Biochemist: The target is the bacterial large ribosomal subunit protein bL17, with this sequence: MEHHKKFRKFGRTADYRKAFVWNLTRSLLLHGRIKTTATRAKEIRSFAEKMITRAKRDTLANRRLMLEKFDAKTVKKLFSEIAPLYKERPGGYTRILKWGNRKNDAAAVSIIELVK

The starting nanobody, numbered sequentially, is: QVQLVESGGGSVQAGGSLRLSCAASGKTFSILAMGWFRQAPGKEREGVAALSLDIEETYYADSVKGRFTVSLDNAKNTVYLQMNSLKPEDTALYYCAAASSYIDDYFRPKKYDYWGQGTQVTVSA

Structure prediction before any mutation:
Amino acid sequence: MEHHKKFRKFGRTADYRKAFVWNLTRSLLLHGRIKTTATRAKEIRSFAEKMITRAKRDTLANRRLMLEKFDAKTVKKLFSEIAPLYKERPGGYTRILKWGNRKNDAAAVSIIELVK
Amino acid sequence: QVQLVESGGGSVQAGGSLRLSCAASGKTFSILAMGWFRQAPGKEREGVAALSLDIEETYYADSVKGRFTVSLDNAKNTVYLQMNSLKPEDTALYYCAAASSYIDDYFRPKKYDYWGQGTQVTVSA
């Protein structure tokens, strides 16, 4: 939950935020780009880049670790398609682009995408 | 692991109003989007209104813009569809839907993981 918004999303705030981070990270890996708030894009970037770095070592242990967090389809894409694209790159696998503000208030919206 | 229950349907004269409710229970903390769909006899299910819980944006089909409003009550885990200026063409079975995955097209039924049973809205001339 964004702190000063003064309402909670469905369920407990900590559980909700964890589910958002995992769901949005999974979506970034599957779709290559997503639209979200600027704050969440930064959180997702850190998480996604750590996952991609680990997946560059395609071992059984690393696949099992990722299966604890993601479904089999996502893990297969991560190891077989995404991580190989960045084999020669030490980091910086994503970029965040400004999209604009939400229609109903001034909160910033961004696109986060995997760098080609 | 999410259950959705719609209520608030009924019969109303053209020009009238109804408010539909969709109560969510279960693992609701994983929901990223909620949508309202409707299906009239002999027609395909169509999207009516939707809400992104991530970026807090609302979306409306052109046929209902200005007449319908979707809103959220976090304390009750309930999404509402306020339907004003109802027309006979709005007669349909209305469904609530929820997605636990990211959606970039809020009116595609296949993007939603959970569905309610539907509540009937009938608008007489």

Structural biologist: Every structure and binding effect here is a computational prediction rather than a measurement.

Biochemist: What happens when p.Asp54Ala and p.Ile55Ala go into the binder's CDR2 together?

Structural biologist: The pair is predicted to improve binding and becomes the running best. Asp54 had packed on the target's Phe20 and Thr36, hydrogen-bonded to Thr36 and Arg40, and formed a salt bridge with Arg40. Ala54 gives up the packing and salt bridge, but its backbone bonds to Thr36, Arg40 and the backbone of Thr37. Position 55 moves from target Thr36 to Lys35. Binder Leu53 gains contacts with Phe20 and Arg40, while binder Tyr102 loses a hydrogen bond to target Ser27. Smaller side chains may let the loop settle against the target's strand, though neither mutation can be credited alone.

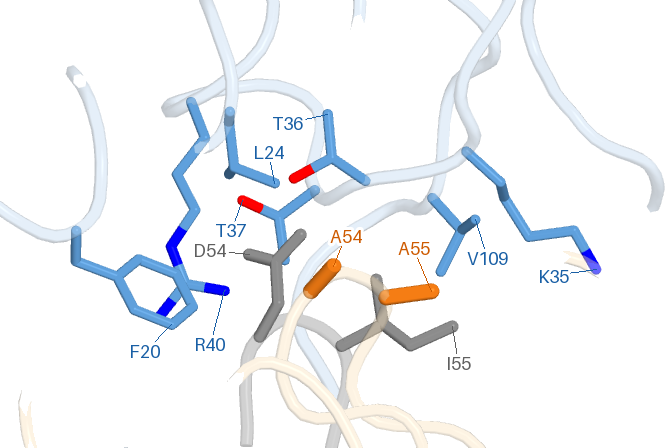
Mutations p.Asp54Ala and p.Ile55Ala near target Phe20, Lys35, Thr36, Thr37 and Arg40, with old side chains gray, new ones orange and target residues blue. Dashes in these pictures mark polar contacts in a single prediction; the discussion ignores those that don't recur across predictions.

Biochemist: How does p.Ser100Gly in CDR3 compare with that design?

Structural biologist: Predicted binding is essentially unchanged, so the running best stays. Ser100 hydrogen-bonds through its backbone to target Asn23, whereas glycine only grazes Asn23 and Arg26. Neither that bond nor the serine hydroxyl seems to contribute much.

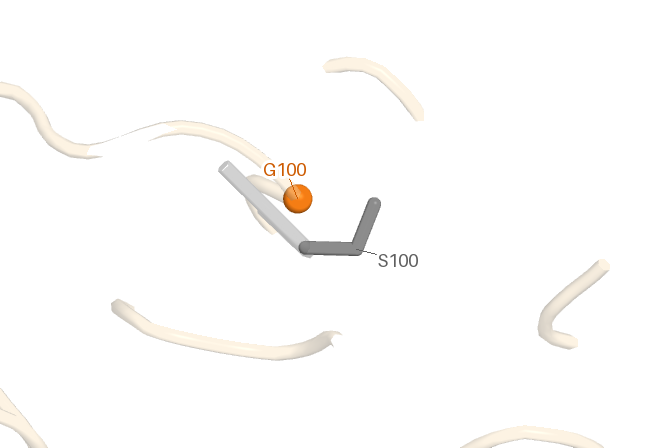
Mutation p.Ser100Gly, with no target residue close enough to be drawn.

Biochemist: And p.Ala55Gln, back in CDR2?

Structural biologist: It makes no appreciable difference to predicted binding and is not kept. Glutamine rests on target Lys35, as alanine does, and also reaches Val109. However, binder Glu57 loses its salt bridge with Lys35, so the gain and loss may cancel.

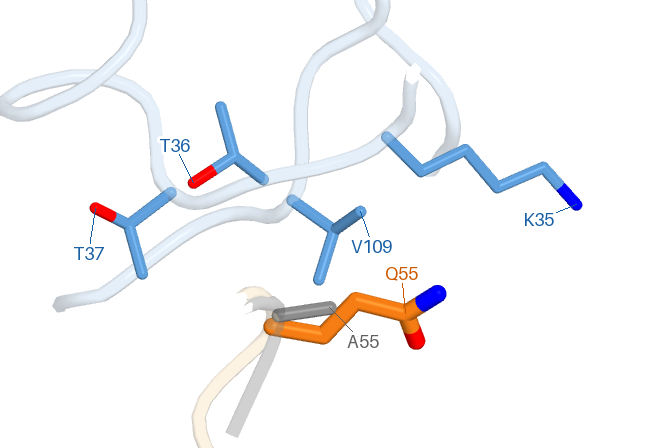
Mutation p.Ala55Gln with target Lys35, Thr36, Thr37 and Val109.

Biochemist: What does p.Ser101Gln do in CDR3?

Structural biologist: Binding is predicted to stay about level, and serine remains. Ser101 only brushes target Arg26, and the longer, neutral glutamine finds no lasting partner. Little is lost, and nothing replaces it.

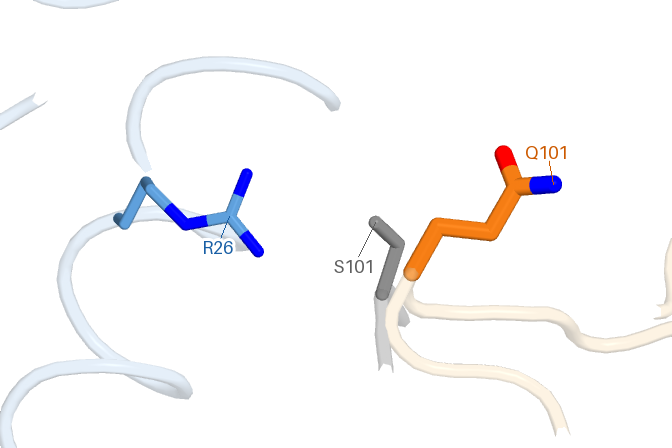
Mutation p.Ser101Gln beside target Arg26.

Biochemist: What about p.Phe29Glu in CDR1?

Structural biologist: That is predicted to impair binding severely, and it is dropped. Phe29 lies against Tyr16 and Ala19 on a target helix. With glutamate, the nanobody has no reliable modelled placement, so its new contacts are unknown. A carboxylate, which is costly to strip of water, is plausibly a poor substitute for a ring on this largely nonpolar patch.

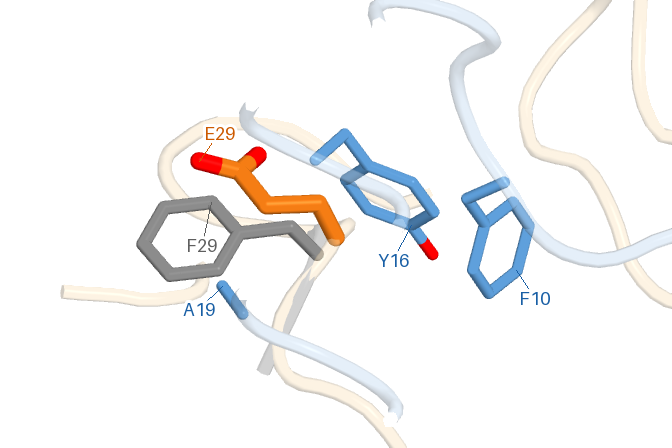
Mutation p.Phe29Glu laid onto the earlier design's pose, with target Phe10, Tyr16 and Ala19.

Biochemist: How does p.Ser101Asp fare?

Structural biologist: It is predicted to improve binding, so it joins the two alanines in the running best. Where serine hardly reached target Arg26, aspartate forms a salt bridge with it, and the backbone of binder Ser100 gains a hydrogen bond to the same arginine. Since neutral glutamine brought no benefit, the negative charge is the likely reason.

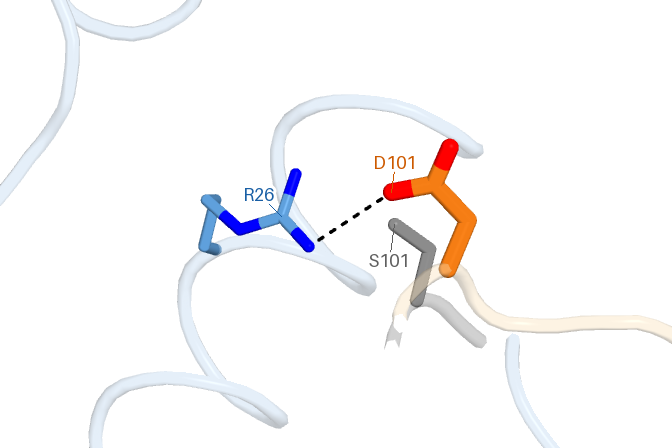
Mutation p.Ser101Asp beside target Arg26.

Biochemist: On that background, what comes of p.Phe29Ser?

Structural biologist: A large impairment of binding is predicted, so phenylalanine stays. The ring that covered target Tyr16 and Ala19 is gone, and the complex cannot be modelled with confidence. Serine is uncharged, so glutamate's charge cannot be the whole explanation at this position. Both variants point to the loss of a large hydrophobic side chain.

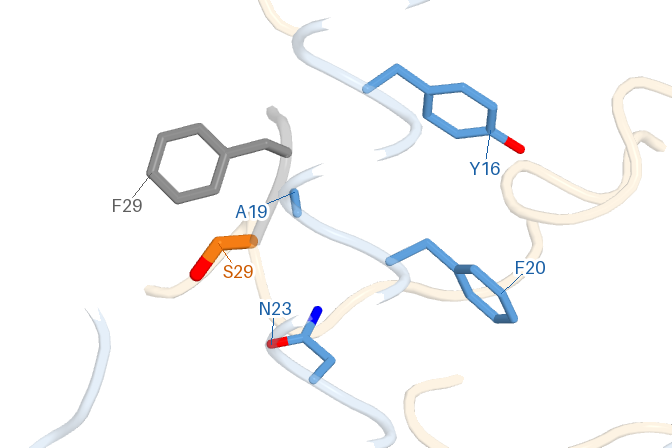
Mutation p.Phe29Ser with target Tyr16, Ala19, Phe20 and Asn23.

Biochemist: What is the effect of p.Ser52Pro in CDR2?

Structural biologist: Proline is predicted to impair binding greatly and is discarded. Ser52 makes only glancing contact with target Phe7, yet the variant has no dependable binding orientation. The contacts don't explain this. Proline restricts the backbone and removes an amide hydrogen, so it may distort the loop that follows.

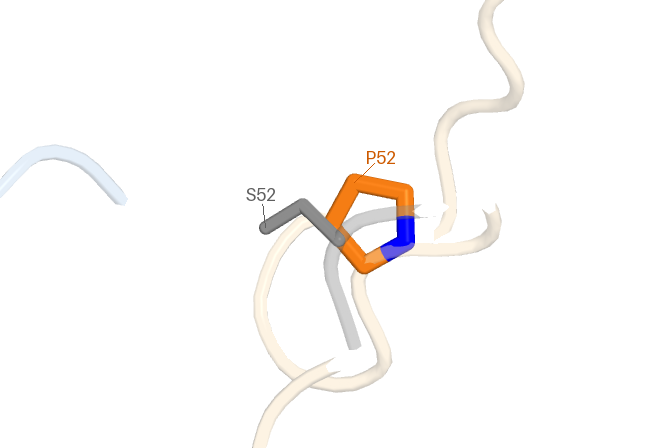
Mutation p.Ser52Pro, with no target residue near enough to be shown.

Biochemist: Suppose p.Leu32Ile in CDR1 is combined with p.Ser52Arg?

Structural biologist: Together they are predicted to impair binding sharply, and neither is kept. Leu32 nestles against target Phe20, Asn23 and Leu24, while Ser52 skims Phe7. No trustworthy arrangement emerges for the variant. Isoleucine branches closer to the backbone and may fit the helix poorly, or arginine may be too bulky and positive for this basic target. The two effects cannot be separated.

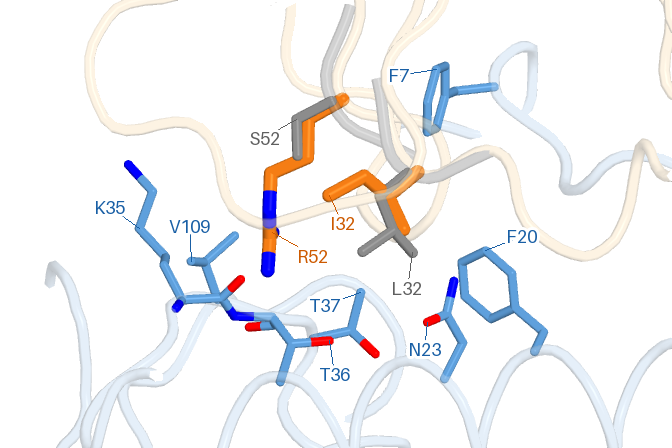
Mutations p.Leu32Ile and p.Ser52Arg laid onto the earlier design's pose, with target residues including Phe7, Phe20, Asn23 and Lys35.

Biochemist: Moving to CDR3, what about p.Tyr102Leu?

Structural biologist: The prediction is for heavily impaired binding, so tyrosine remains. Binder Tyr102 packs against target Ile34 and Lys35, and its hydroxyl hydrogen-bonds to the Lys35 backbone. With leucine, the docking becomes uncertain. Leucine is hydrophobic but lacks the flat ring and hydroxyl, which suggests that hydrophobicity alone is not enough.

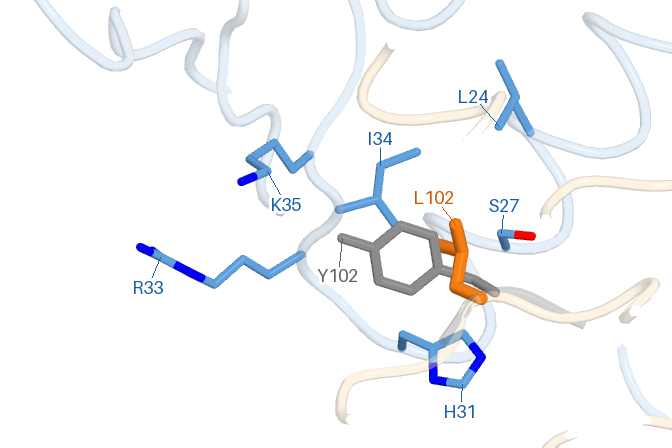
Mutation p.Tyr102Leu laid onto the earlier design's pose, with target residues including Ser27, His31, Ile34 and Lys35.

Biochemist: And p.Tyr102Pro at the same position?

Structural biologist: It too is predicted to impair binding severely and is set aside. Again no convincing complex is modelled. Proline cannot supply tyrosine's reach toward target Ile34 or its bond to the Lys35 backbone, and it also constrains the loop. Neither replacement tells us whether the ring or the hydroxyl matters more.

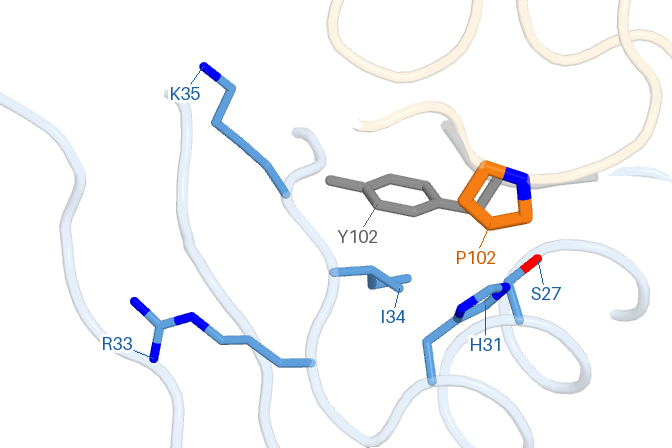
Mutation p.Tyr102Pro laid onto the earlier design's pose, with target Ser27, His31, Arg33, Ile34 and Lys35.

Biochemist: How do p.Leu53Tyr and p.Ala54Leu do together in CDR2?

Structural biologist: They are predicted to impair binding markedly, leaving the running best as it is. Tyr53 keeps leucine's contacts with target Phe20 and Arg40. Leu54 retains alanine's backbone bonds and adds packing on target Phe20 and Leu24, and binder Tyr102 gains target His31. But binder Leu32 loses touch with Asn23 and Leu24. The added bulk may crowd it off the helix, though either mutation could be responsible.

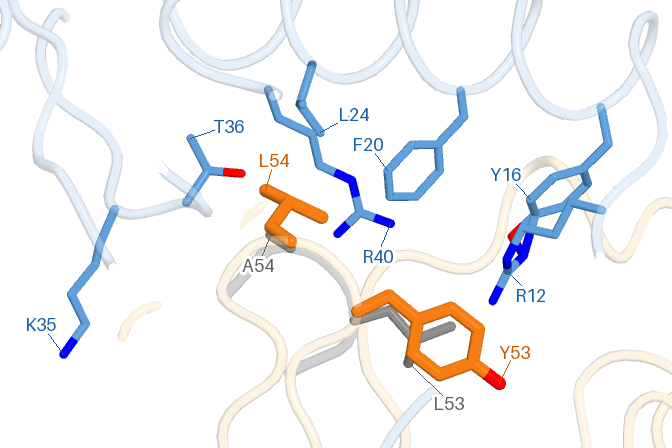
Mutations p.Leu53Tyr and p.Ala54Leu with target residues including Tyr16, Phe20, Leu24, Thr36 and Arg40.

Biochemist: What about p.Leu53Ile with p.Ala55Leu?

Structural biologist: This variant is also predicted to impair binding greatly and is not carried forward. Ile53 adds target Phe10 to leucine's contacts. Leu55 extends from target Lys35 to Thr36 and Val109, with a backbone bond to target Arg102, and binder Asp101 meets target His31. Meanwhile, three binder residues lose partners: Leu32 leaves Asn23, Glu56 leaves Thr37, and Glu57 loses its salt bridge with Lys35. These losses may outweigh the new packing, although glutamine at 55 broke the same bridge without a clear penalty.

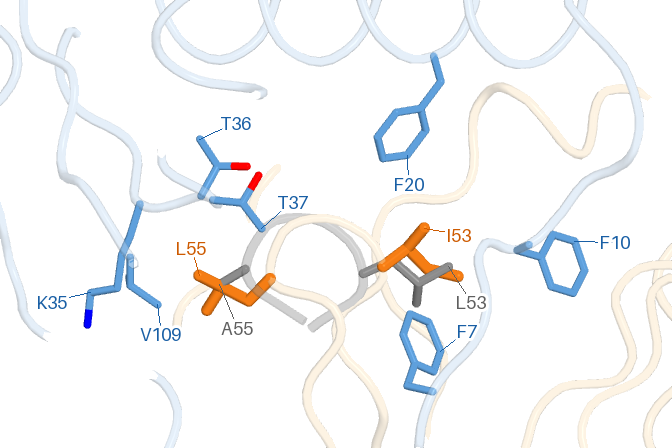
Mutations p.Leu53Ile and p.Ala55Leu with target residues including Phe10, Phe20, Lys35, Thr36 and Val109.

Biochemist: In CDR1, what follows from p.Ser30Ala plus p.Leu32Met?

Structural biologist: Predicted binding holds roughly steady, and the pair is not adopted. Ala30 preserves serine's hydrogen bond to target Asn23, which uses the backbone. Met32 covers target Phe20, Asn23 and Leu24 just as leucine does, presumably because it is similarly hydrophobic and flexible enough to fit. Binder Ser100 loses its bond to target Arg26 at no evident cost.

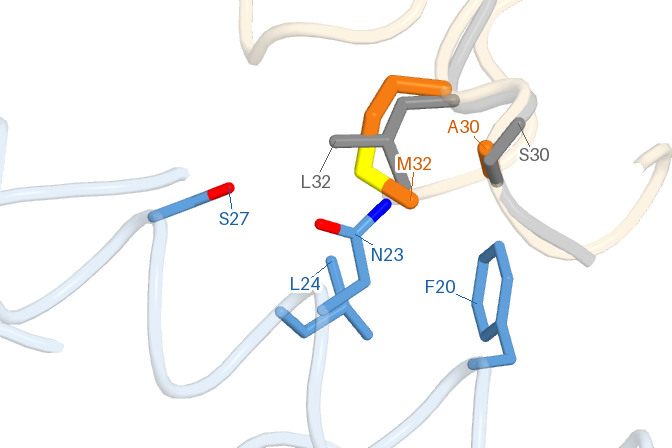
Mutations p.Ser30Ala and p.Leu32Met with target Phe20, Asn23, Leu24 and Ser27.

Biochemist: How does p.Glu57Trp in CDR2 turn out?

Structural biologist: Binding is predicted to be strongly impaired, so glutamate stays. Glu57 pairs with the charge of target Lys35 and packs on Val109. Tryptophan lies against target Arg102 instead, the nanobody shifts position, and binder Ala55 comes away from Lys35. Because losing the salt bridge was tolerable with glutamine at 55, displacement by the large ring probably contributes.

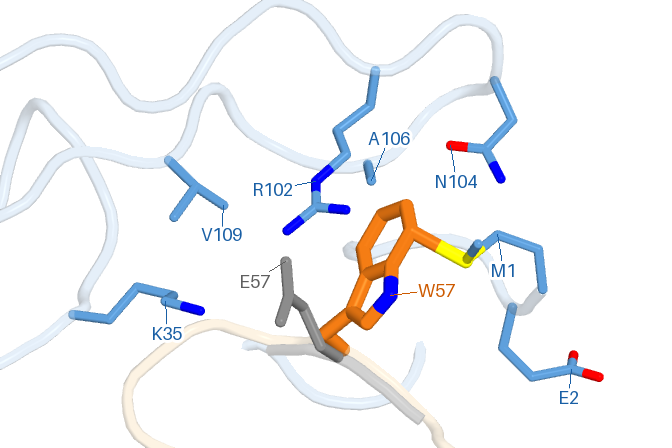
Mutation p.Glu57Trp with target residues including Lys35, Arg102, Asn104 and Val109.

Biochemist: What does p.Ala54Gln do by itself?

Structural biologist: It is predicted to impair binding substantially and is left out. Glutamine keeps alanine's backbone bonds to target Thr36, Thr37 and Arg40 and adds a hydrogen bond to the Lys35 backbone, while binder Tyr102 gains target His31. Those contacts don't account for the outcome. Still, designs with aspartate, leucine or glutamine here all trail their alanine counterparts, which suggests a tight space, even though only glutamine is a single change.

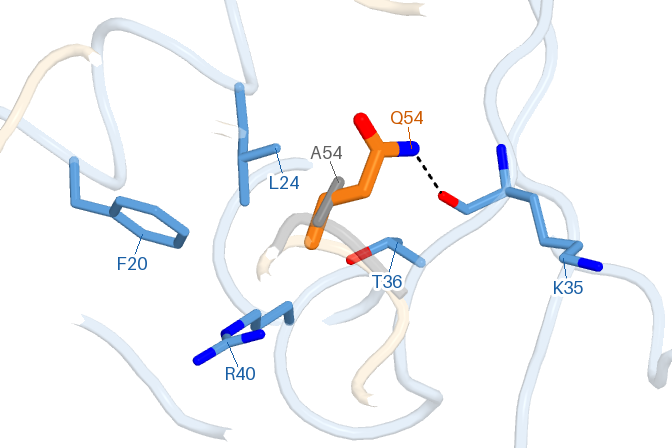
Mutation p.Ala54Gln with target Phe20, Leu24, Lys35, Thr36 and Arg40.

Biochemist: And p.Ile31Tyr in CDR1?

Structural biologist: Tyrosine is predicted to improve binding and enters the running best. Like isoleucine, it makes only marginal contact with target Phe20, so direct packing doesn't explain the gain. Elsewhere, binder Ser30 now packs on Phe20 and binder Tyr102 on target His31, while binder Phe29 leaves Ala19 and Ser100 loses its bond to Arg26. The ring may act indirectly by adjusting how CDR1 sits.

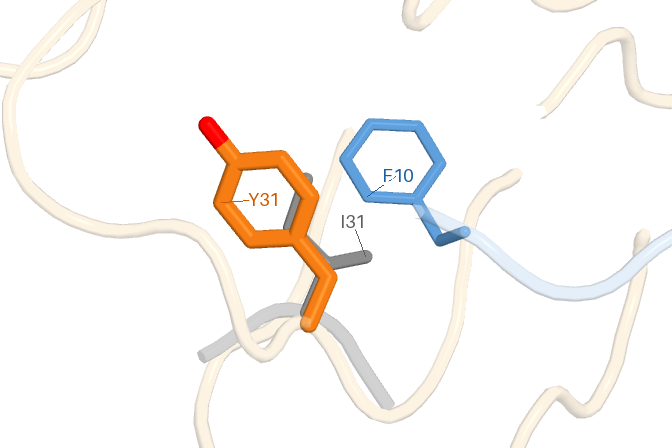
Mutation p.Ile31Tyr near target Phe10.

Biochemist: Which design is best overall?

Structural biologist: The one carrying p.Ile31Tyr, p.Asp54Ala, p.Ile55Ala and p.Ser101Asp. It is predicted to bind far better than the starting nanobody, with moderate confidence in the modelled interface. Its sequence is: QVQLVESGGGSVQAGGSLRLSCAASGKTFSYLAMGWFRQAPGKEREGVAALSLAAEETYYADSVKGRFTVSLDNAKNTVYLQMNSLKPEDTALYYCAAASDYIDDYFRPKKYDYWGQGTQVTVSA

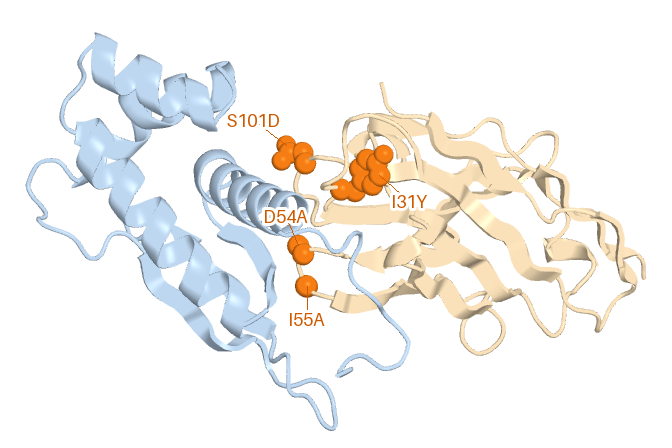
The whole final complex, with the target pale blue, the binder pale orange and side chains that differ from the start as orange spheres.

Biochemist: So what does this target want from a binder?

Structural biologist: The predictions favor hydrophobic cover for the target helix around Phe20, from leucine at binder position 53 and leucine or methionine at 32. They also favor tyrosine at 31 and keeping Phe29, although neither is a prominent contact in the final model. Small residues at 54 and 55 appear to let CDR2 lie close to target Lys35 and Thr36, with its backbone bonding to Thr36 and Arg40. Binder Tyr102 is favored for packing on target Ser27, His31 and Ile34 while bonding to the Lys35 backbone.

Acidic residues suit the surrounding positive charges: binder Asp101 pairs with target Arg26, Glu57 with Lys35, and Glu56 with Lys9 and Arg40. Placement matters, since the design improves when Asp54 and its salt bridge are replaced along with Ile55.

The predictions argue against glutamate or serine at 29, proline at 52, larger residues at 54, tryptophan at 57, and leucine or proline at 102. Extra contacts in CDR2 are no guarantee of better predicted binding, particularly when neighboring residues lose theirs.